# An antibody against a DUF1540 domain

The surface this antibody covers is mostly loop, edged by short stretches of strand and helix, and it is rich in polar and charged side chains. It belongs to a DUF1540 domain-containing protein from Eubacteriales. All structures here are modelled, and every effect on binding is a prediction drawn from them, not a measurement.

Target sequence: MTSLQCDVKNCANFRDGCCCRPSIQVEGCTARGCDQTYCSSFQEKDGAFSNSCSCSVPNTALEIRCTAGNCVHQKNNACTASMISVCGSTACRKDETECASFSLN

Starting antibody Fv: VH: EVQLVESGGDLVKPGGSLKLSCAASGFTFSLYNMSWVRQTPDKRLEWVATIKNYESSTYYPDSVKGRFTISRDNAKNTLYLQMSSLKSEDSAMYYCARIDSGNRIYLDYWGQGTLVTVSA VL: DIVMTQSPSSLTVTAGEKVTMSCTSSQSLLNFGKGKNRLTWYQQKPGQPPKVLIYWASTRESGVPDRFTGSGSGTDFTLTISSVQAEDLAVYYCQNYQNQRITFGGGTKLELK

The two are predicted to dock like this:
Amino acid sequence: MTSLQCDVKNCANFRDGCCCRPSIQVEGCTARGCDQTYCSSFQEKDGAFSNSCSCSVPNTALEIRCTAGNCVHQKNNACTASMISVCGSTACRKDETECASFSLN
Amino acid sequence: EVQLVESGGDLVKPGGSLKLSCAASGFTFSLYNMSWVRQTPDKRLEWVATIKNYESSTYYPDSVKGRFTISRDNAKNTLYLQMSSLKSEDSAMYYCARIDSGNRIYLDYWGQGTLVTVSA
Amino acid sequence: DIVMTQSPSSLTVTAGEKVTMSCTSSQSLLNFGKGKNRLTWYQQKPGQPPKVLIYWASTRESGVPDRFTGSGSGTDFTLTISSVQAEDLAVYYCQNYQNQRITFGGGTKLELK
């Protein structure tokens, strides 16, 4: 379990700097910088019911699955960091997000 | 030694098209995100396009979206910018730039630029 | 999009003087994952492409003289040259890279008397 801070306000799973999912997937199998990673669990708010988020309690910690094998925190397709940040405050697409805690081996 | 060499800048009429190239050497090109940045005559720098080391992800400011297409050929170590529907405000020196592969997140190497002039 | 505003647009100083220029952003540039501001300063000498001076608002790039100091956090940033030398004649740009988008300030031109 890893603490997550997320600023991706346009994600349907976003609530108050946290994520409502029990787990997320970070992609970046060839990444050598944080801007070569992204949260593939991102879902853009489509505007229809952004005010009716079904998530009642955001998770302060969750499972982080990760393909970024060049990151010091990744082992066995999972993040081993105690805390990470996902950024993308104006993202409209998943590839506009990133794992800001990515650290190259 | 990292080198980026732009080419293809020319004088074109409004509404015209032009394709810029950037030849990269001295590094493993396929590992880096790449950008085009232009400098207008008033010396303002303006980001034009970014492409990730995977060609499927591209990014543009609204000023060029729909008119410009960034692409890359990793086998040829070459970055491209296809420009169409050119306007006078597109007149600039166009730089090819490499995005740092660490967590520093800046444009660490720039070419010398290629000049694009759009006038009647 | 984040708007980057630099001031002043131009400075004329005597060699050896201390110079301060500012960059403000329309949104915080603090990366809360690492506590680092995503603010880069570039120097562009006449006839050359821009070159990185300072990254993360305050960290000097390798080979940059100690007289260059970056400071600030959040939305307000400063580049200081403690004793201007002739080779410092250039335009200085601040730049942010967030959300896969890159924005530059308008530049500050440094001239010597």
């Amino acid at each position: 379990m890893t603490s997550l801070q997320c600023d991706v306000k346009n994600c349907a799973n976003f609530r108050d700097g946290c994520c409502c999912r029990p787990s997320i997937q970070v992609e970046g199998c060839t990444a050598r910088g944080c801007d070569q990673t992204y949260c593939s669990s991102f879902q853009e708010k489509d505007g229809a019911f952004s005010n009716s988020c079904s998530c009642s309690v955001p998770n302060t910690a969750l499972e982080i699955r990760c393909t970024a094998g060049n990151c010091v925190h990744q082992k066995n397709n999972a993040c081993t960091a105690s805390m990470i940040s996902v950024c993308g405050s104006t993202a409209c697409r998943k590839d506009e997000t990133e794992c800001a805690s990515f650290s190259l081996n | 030694e990292v080198q980026l060499v732009e080419s293809g800048g020319d004088l074109v009429k409004p509404g015209g098209s032009l394709k810029l190239s950037c030849a990269a050497s001295g590094f493993t090109f396929s590992l880096y995100n790449m950008s085009w940045v232009r400098q207008t005559p008033d010396k303002r720098l303006e980001w034009v396009a970014t492409i990730k080391n995977y060609e499927s992800s591209t990014y543009y400011p609204d000023s060029v979206k729909g008119r410009f297409t960034i692409s890359r050929d990793n086998a040829k170590n070459t970055l491209y910018l296809q420009m169409s529907s050119l306007k006078s405000e597109d007149s600039a020196m166009y730089y090819c730039a490499r995005i740092d592969s660490g967590n520093r997140i800046y444009l660490d190497y720039w070419g010398q630029g290629t000049l694009v002039t759009v006038s009647a | 999009d984040i708007v980057m505003t630099q001031s002043p647009s131009s400075l004329t100083v005597t060699a050896g003087e201390k110079v301060t220029m500012s960059c403000t952003s329309s949104q915080s540039l603090l990366n809360f994952g690492k506590g680092k501001n995503r603010l880069t300063w570039y120097q562009q000498k006449p006839g050359q492409p821009p070159k990185v001076l300072i990254y993360w608002a305050s960290t000097r790039e390798s080979g940059v003289p100690d007289r260059f100091t970056g400071s600030g956090s959040g939305t307000d940033f400063t580049l200081t040259i403690s004793s201007v030398q002739a080779e410092d004649l250039a335009v200085y740009y601040c730049q942010n890279y967030q959300n896969q988008r890159i924005t530059f300030g308008g530049g500050t031109k440094l001239e010597l008397k």

Antibody residues carry the prefix H: (heavy chain) or L: (light chain) and are numbered sequentially along each chain. Unprefixed residues are the target's. At the start, the heavy chain meets the Thr30–Gln36 loop, the light chain covers Gln5–Asp7 and Ser85–Thr90, and both reach the acidic stretch from Asp95 to Glu98. Each mutant is built on the running best and compared with it.

## Around Gln36, Glu98 and Arg32

What does H:Y32K do in heavy CDR1?

Result: Predicted affinity is far lower, and the starting design stays. H:Tyr32 only grazes Gln36, yet the lysine mutant has no reliably modelled pose. So little contact cannot explain the loss; the ring may instead support the shape of its own loop.

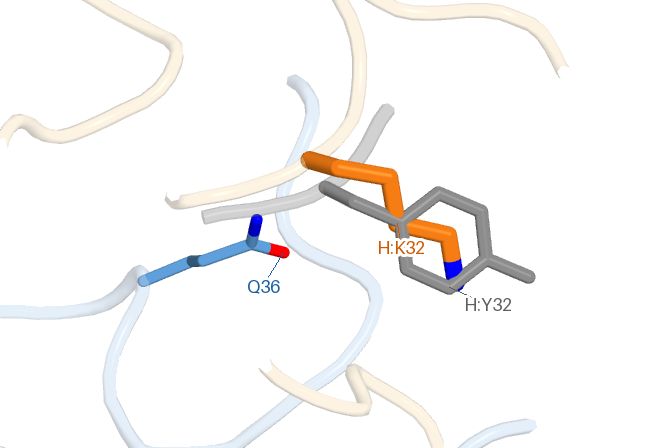
H:Y32K beside Gln36, with the old side chain in gray, the new one in orange and target residues in blue. Dashes in these pictures mark polar contacts in a single prediction; the description keeps to bonds found in a majority of the models.

How does H:I105Y, in heavy CDR3, fare?

Result: It is expected to enhance affinity and becomes the running best. Isoleucine rests against Cys34 and Asp35, whereas tyrosine lies against Glu98 and hydrogen-bonds to it. A hydroxyl-bearing ring plausibly suits this acidic patch, enough to outweigh losing the H:Asn33 bond to Asp35 and the L:Phe32 contact with Ser85.

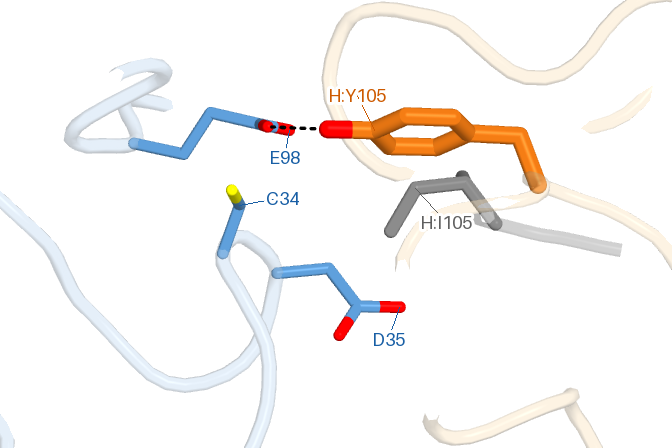
H:I105Y with Cys34, Asp35 and Glu98.

What follows from L:R38I in light CDR1?

Result: Predicted affinity is about the same, so the mutation is not kept. Arginine forms a salt bridge with Glu98, while isoleucine makes no lasting target contact, and L:Phe32 also slips off Cys6. The bridge seems dispensable, perhaps because H:Tyr105 already engages Glu98.

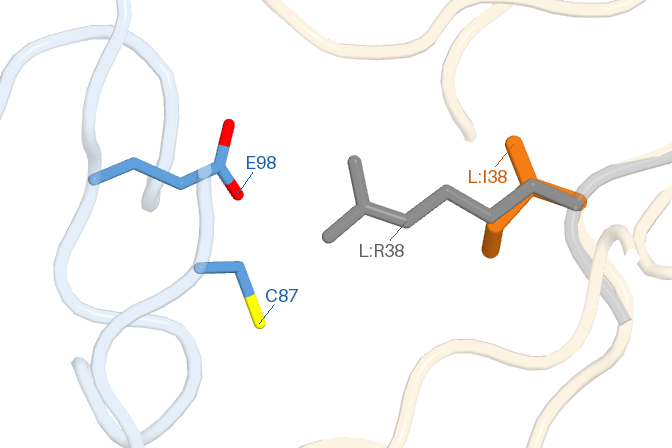
L:R38I with Cys87 and Glu98.

What is the effect of H:S101N in heavy CDR3?

Result: Predicted affinity is higher, and the mutation is carried forward. Serine and asparagine both merely brush Arg32 and Gly33, and H:Lys52 loses its hydrogen bond to the Asp35 backbone. The contacts do not account for the gain.

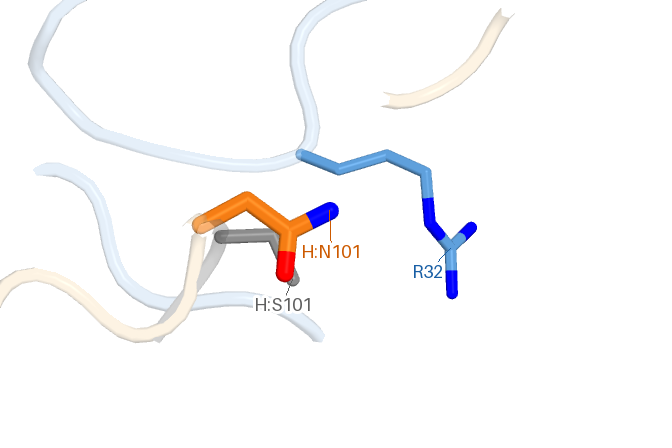
H:S101N next to Arg32.

## The N-terminal patch and the Arg32 loop

What happens with L:F32K in light CDR1?

Result: This mutation is expected to reduce affinity and is dropped. Phenylalanine covers Gln5, Cys6 and Asp7, but lysine finds no stable partner, even with Asp7 in the patch. A new bond from L:Lys34 to the Phe102 backbone does not compensate. The site appears to favor nonpolar bulk over a flexible charge.

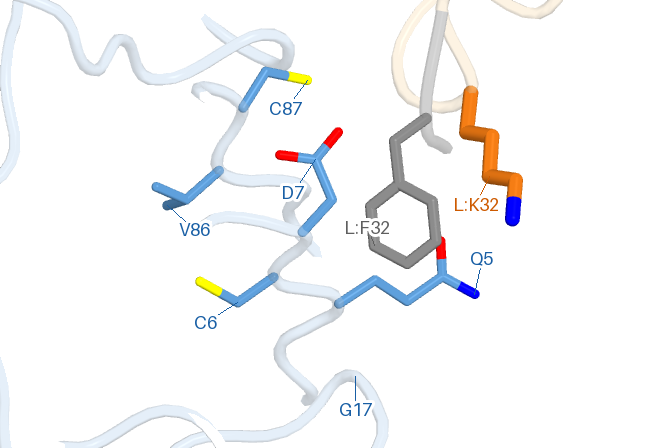
L:F32K with Gln5, Cys6 and Asp7.

How does H:L31M + H:Y59G, spanning heavy CDR1 and CDR2, compare?

Result: Predicted affinity is much lower, and neither mutation is kept. Methionine preserves leucine's contact with Arg32 and its backbone bond to Gln36. Glycine gives up tyrosine's packing against Arg93, Asp95 and Glu96 and its bond to the Asp95 backbone. That loss is the likelier cause, though the pair is not tested separately.

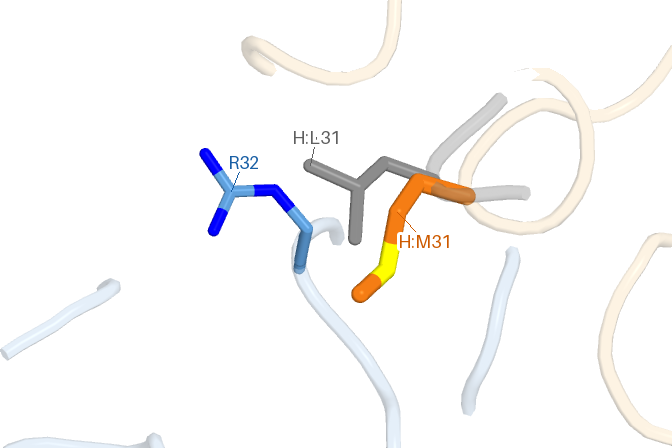
H:L31M beside Arg32.

What comes of H:N103G in heavy CDR3?

Result: It is expected to reduce affinity sharply, so asparagine stays. H:Asn103 sits against Cys34 and hydrogen-bonds to its backbone, while glycine hardly reaches Gly33 or Cys34. L:Asn99 also loses its bond to the Ser89 backbone, although H:Lys52 regains the Asp35 backbone. The amide probably anchors a loop that glycine leaves looser.

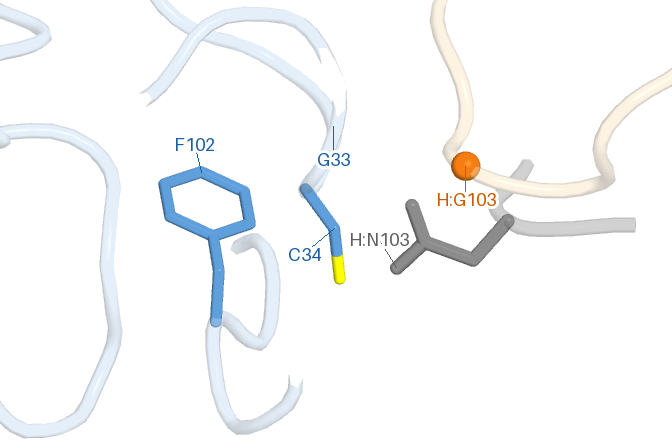
H:N103G with Gly33, Cys34 and Phe102.

Where does H:N101D leave the design?

Result: Predicted affinity is lower, and asparagine is retained. Aspartate turns a glancing contact with Arg32 into a salt bridge, so the visible contacts do not explain the decline. One possibility is that stripping water from the charged group costs more than the bridge returns.

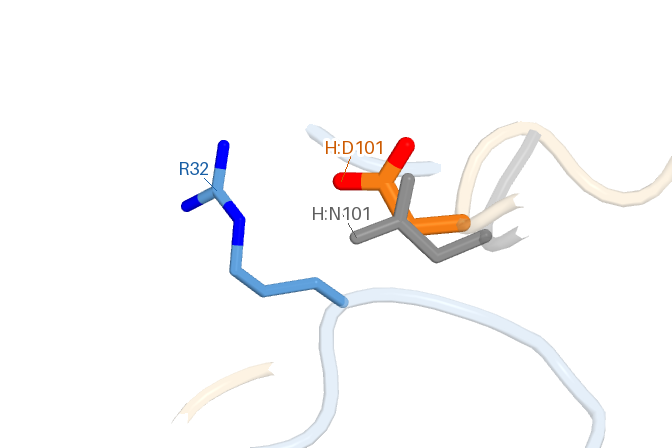
H:N101D next to Arg32.

What does L:F32Y do?

Result: Predicted affinity is essentially unchanged, and the running best stands. Tyrosine covers Gln5, Cys6 and Asp7 just as phenylalanine does. The shared ring seems to do the work, with the hydroxyl finding no bond to make.

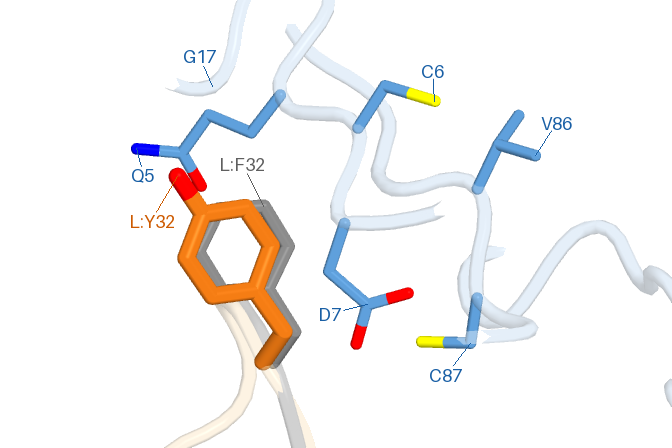
L:F32Y with Gln5, Cys6 and Asp7.

## Light CDR3 and the neighboring loops

How does L:Q100K, in light CDR3, perform?

Result: Predicted affinity stays about level, and the mutation is not adopted. Glutamine bonds to the Asp35 backbone and leans on Glu96. Lysine lies against both residues and bonds to the backbones of Thr37, Asp95 and Thr97, while H:Asn33 and H:Lys52 pick up contacts with Asp35 and Gln36. This acidic site accepts either long polar side chain, and the extra bonds bring no evident gain.

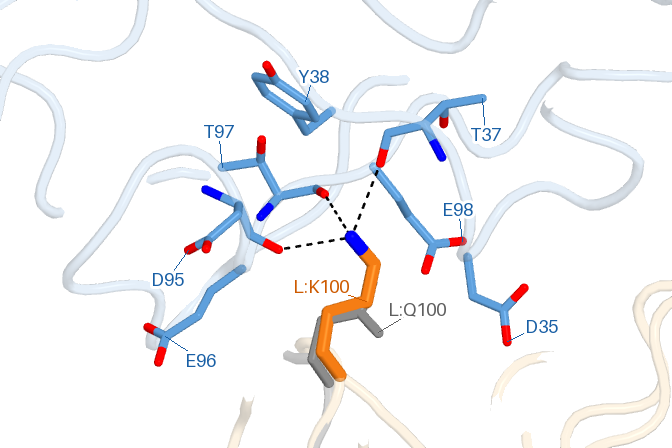
L:Q100K among Asp35, Thr37, Asp95, Glu96 and Thr97.

What about H:Y105L + L:F32I + L:Q100K?

Result: The combination is expected to reduce affinity greatly and is discarded. H:Leu105 touches Cys34 in place of tyrosine's bond and packing with Glu98. L:Ile32 only skims Gln5 and Met83, leaving the ring's patch largely uncovered, and L:Asn99 loses bonds to Ser89 and Thr90. L:Lys100 repeats the contacts it makes alone, where it has little effect, so suspicion falls on the other mutations without singling out either.

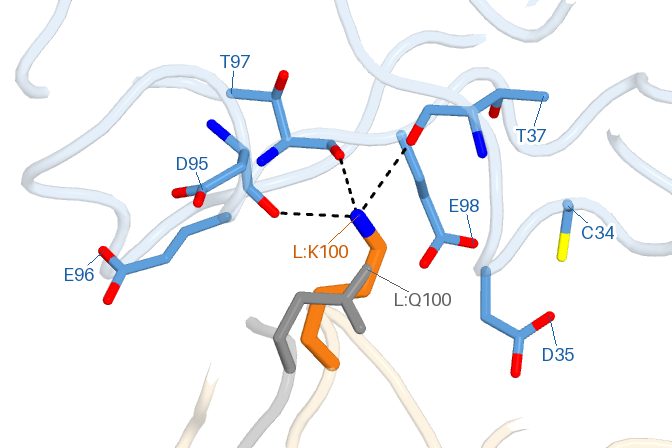
L:Q100K with Asp35, Thr37, Asp95, Glu96 and Thr97.

How does H:K52D + H:N103M, in heavy CDR2 and CDR3, turn out?

Result: Predicted affinity falls far below that of the running best, which stays. The mutant has no trustworthy pose, so its contacts cannot be read. H:Lys52 lies loosely near Asp35, Thr37, Tyr38 and Asp95, where an aspartate could be repelled. Methionine lacks the amide with which H:Asn103 holds the Cys34 backbone. Either change could be responsible.

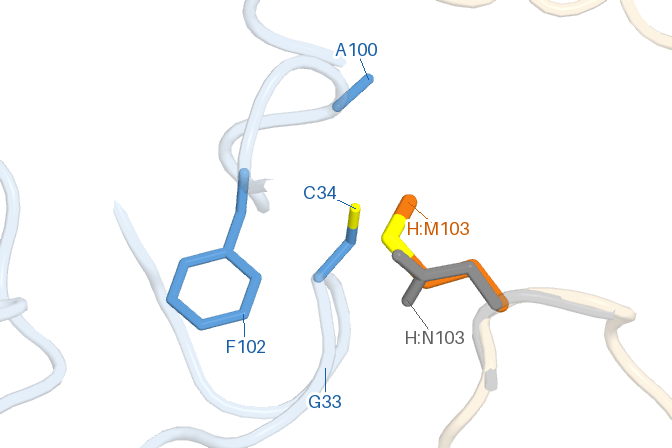
H:N103M, laid onto the earlier design's pose, with Gly33, Cys34, Ala100 and Phe102.

What does H:N101Y + L:Y97L bring to the CDR3 loops?

Result: Predicted affinity is lower, and both mutations are set aside. H:Tyr101 settles against Arg32, which asparagine only brushes. L:Leu97, however, loses tyrosine's packing and hydrogen bond with Asp35. Leaving that carboxylate with fewer partners may be the cost, but the effects cannot be separated.

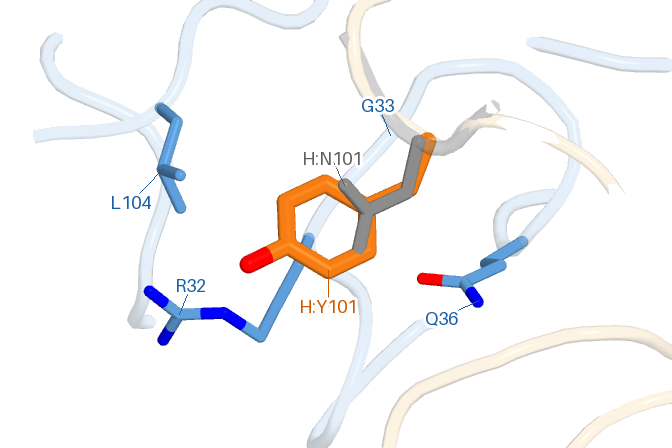
H:N101Y with Arg32, Gly33 and Gln36.

How does the light chain respond to L:F32I + L:Q98E + L:N99S?

Result: Together these mutations are expected to enhance affinity, and they join the running best. L:Ile32 this time covers Gln5, Cys6 and Asp7 and extends to Ser85 and Cys87, so its fit seems to depend on its neighbors. L:Glu98 bonds to the side chain and backbone of Ser89, where glutamine has no steady contact. L:Ser99 keeps asparagine's hold on Gly88–Thr90 and adds packing and a backbone bond at Ala91. L:Gln27 also gains a bond to Ser89. The smaller serine may let the loops sit closer, though the credit belongs to the set.

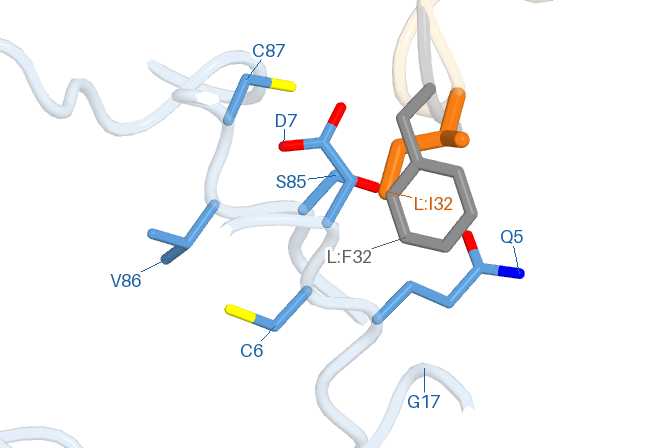
L:F32I with Gln5, Cys6, Asp7, Ser85 and Cys87.

## The heavy-chain face, from Thr30 to Glu96

What is the outcome of H:L31Y + H:Y54D, in heavy CDR1 and CDR2?

Result: Predicted affinity is higher, making this the running best. H:Tyr31 keeps leucine's contact with Arg32 and the backbone bond to Gln36. H:Asp54 hydrogen-bonds to Thr30, against which tyrosine now only rests. An aromatic ring suits arginine's flat charged group, and a carboxylate suits threonine's hydroxyl, so either or both may help.

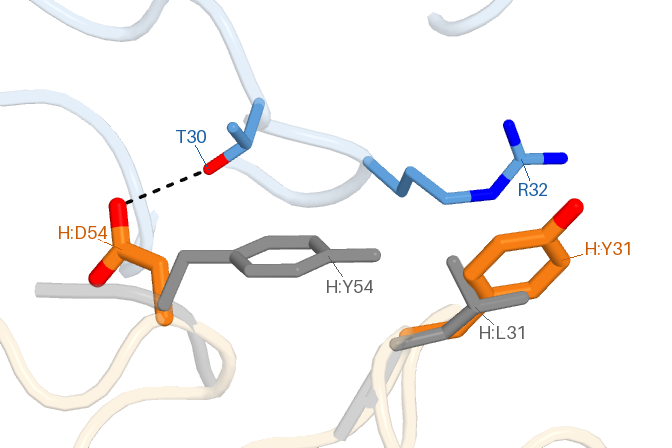
H:L31Y + H:Y54D with Thr30 and Arg32.

What does H:Y59L change?

Result: Predicted affinity is much the same, and tyrosine stays. Leucine keeps the contact with Glu96 but loses Arg93 and Asp95. Meanwhile H:Lys52 bonds to the backbones of Asp35 and Asp95, perhaps compensating, and L:Gln100 trades its Asp35 bond for packing. Set beside the glycine mutant, this suggests that some bulk matters here more than the ring itself.

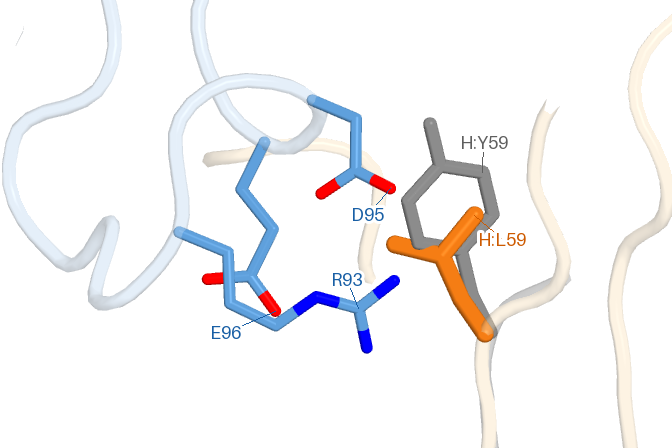
H:Y59L with Arg93, Asp95 and Glu96.

How does H:N33D + H:T58Y + L:E98V fare?

Result: It is expected to reduce affinity severely and is not kept. The antibody takes a different pose, in which none of the new residues holds the target. Gone are H:Asn33's bonds to Asp35 and Gln36, the H:Thr58 backbone bond to Arg93, and L:Glu98's bonds to Ser89. Aspartate beside Asp35 could be repelled, and valine has no polar side chain to offer Ser89, but the shifted pose prevents assigning blame.

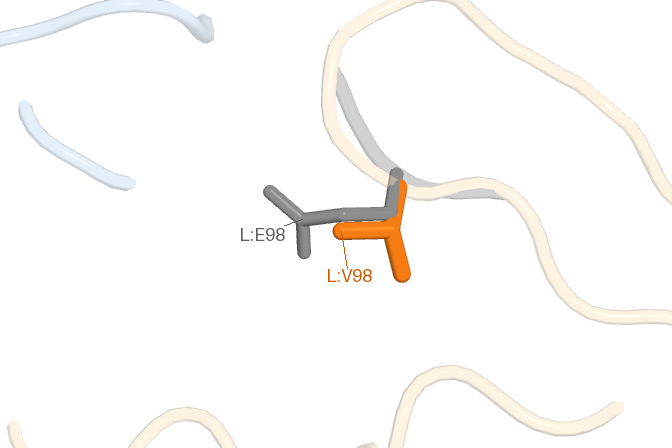
L:E98V, with the old binder laid onto the new pose and no target residue near enough to draw.

What follows from H:T58I + H:I99R, in heavy CDR2 and CDR3?

Result: Predicted affinity is comparable, so the running best is unchanged. H:Ile58 retains the bond to Arg93, which is made through the antibody's backbone. H:Arg99 forms a salt bridge with Asp35, which isoleucine scarcely touches. However, L:Tyr97 moves from Asp35 to Glu98, and L:Arg101 loses its salt bridge with Glu96. The gains and losses may simply cancel.

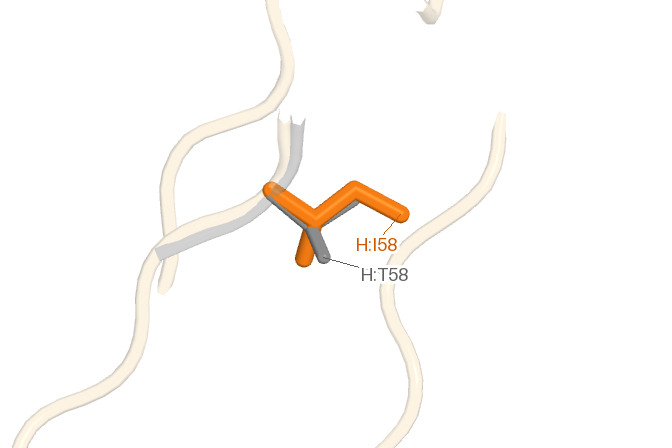
H:T58I, with no target residue near enough to draw.

## The whole interface

The best design overall carries H:L31Y + H:Y54D + H:S101N + H:I105Y + L:F32I + L:Q98E + L:N99S. Its predicted affinity is far higher than the starting antibody's, and its interface is modelled with confidence.

Final sequence: VH: EVQLVESGGDLVKPGGSLKLSCAASGFTFSYYNMSWVRQTPDKRLEWVATIKNDESSTYYPDSVKGRFTISRDNAKNTLYLQMSSLKSEDSAMYYCARIDNGNRYYLDYWGQGTLVTVSA VL: DIVMTQSPSSLTVTAGEKVTMSCTSSQSLLNIGKGKNRLTWYQQKPGQPPKVLIYWASTRESGVPDRFTGSGSGTDFTLTISSVQAEDLAVYYCQNYESQRITFGGGTKLELK

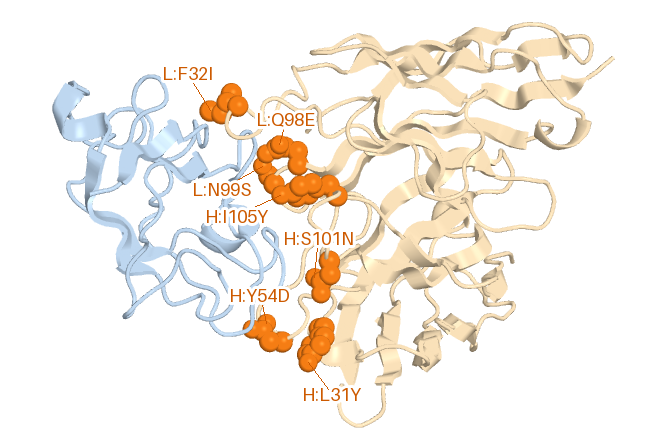
The final complex, with the target in pale blue, the binder in pale orange and side chains that differ from the start as orange spheres.

What does this target want from a binder?

Along Cys34–Gln36 and at Glu98, the predictions favor neutral hydrogen-bonding side chains. H:Asn103 and H:Tyr105 have the clearest support, while H:Asn33 and L:Tyr97 are changed only in combinations. Near Arg32 they favor H:Asn101 over serine or aspartate, and the pairing of H:Tyr31 with H:Asp54, which reaches Thr30.

They also favor nonpolar cover for Gln5–Asp7, from an aromatic ring at L:32 or from isoleucine accompanied by L:Glu98 and L:Ser99, which bond to the Ser89–Ala91 loop. H:59 appears to need bulk against Glu96, with tyrosine or leucine serving, and L:100 accepts glutamine or lysine.

The predictions argue against lysine at H:32 or L:32 and glycine at H:103. Less certainly, they disfavor glycine at H:59 and acidic residues at H:33 or H:52, close to the target's own aspartates. A salt bridge is no reason in itself to choose a residue here: removing the one at L:38 leaves predicted affinity about the same, and adding one at H:101 lowers it.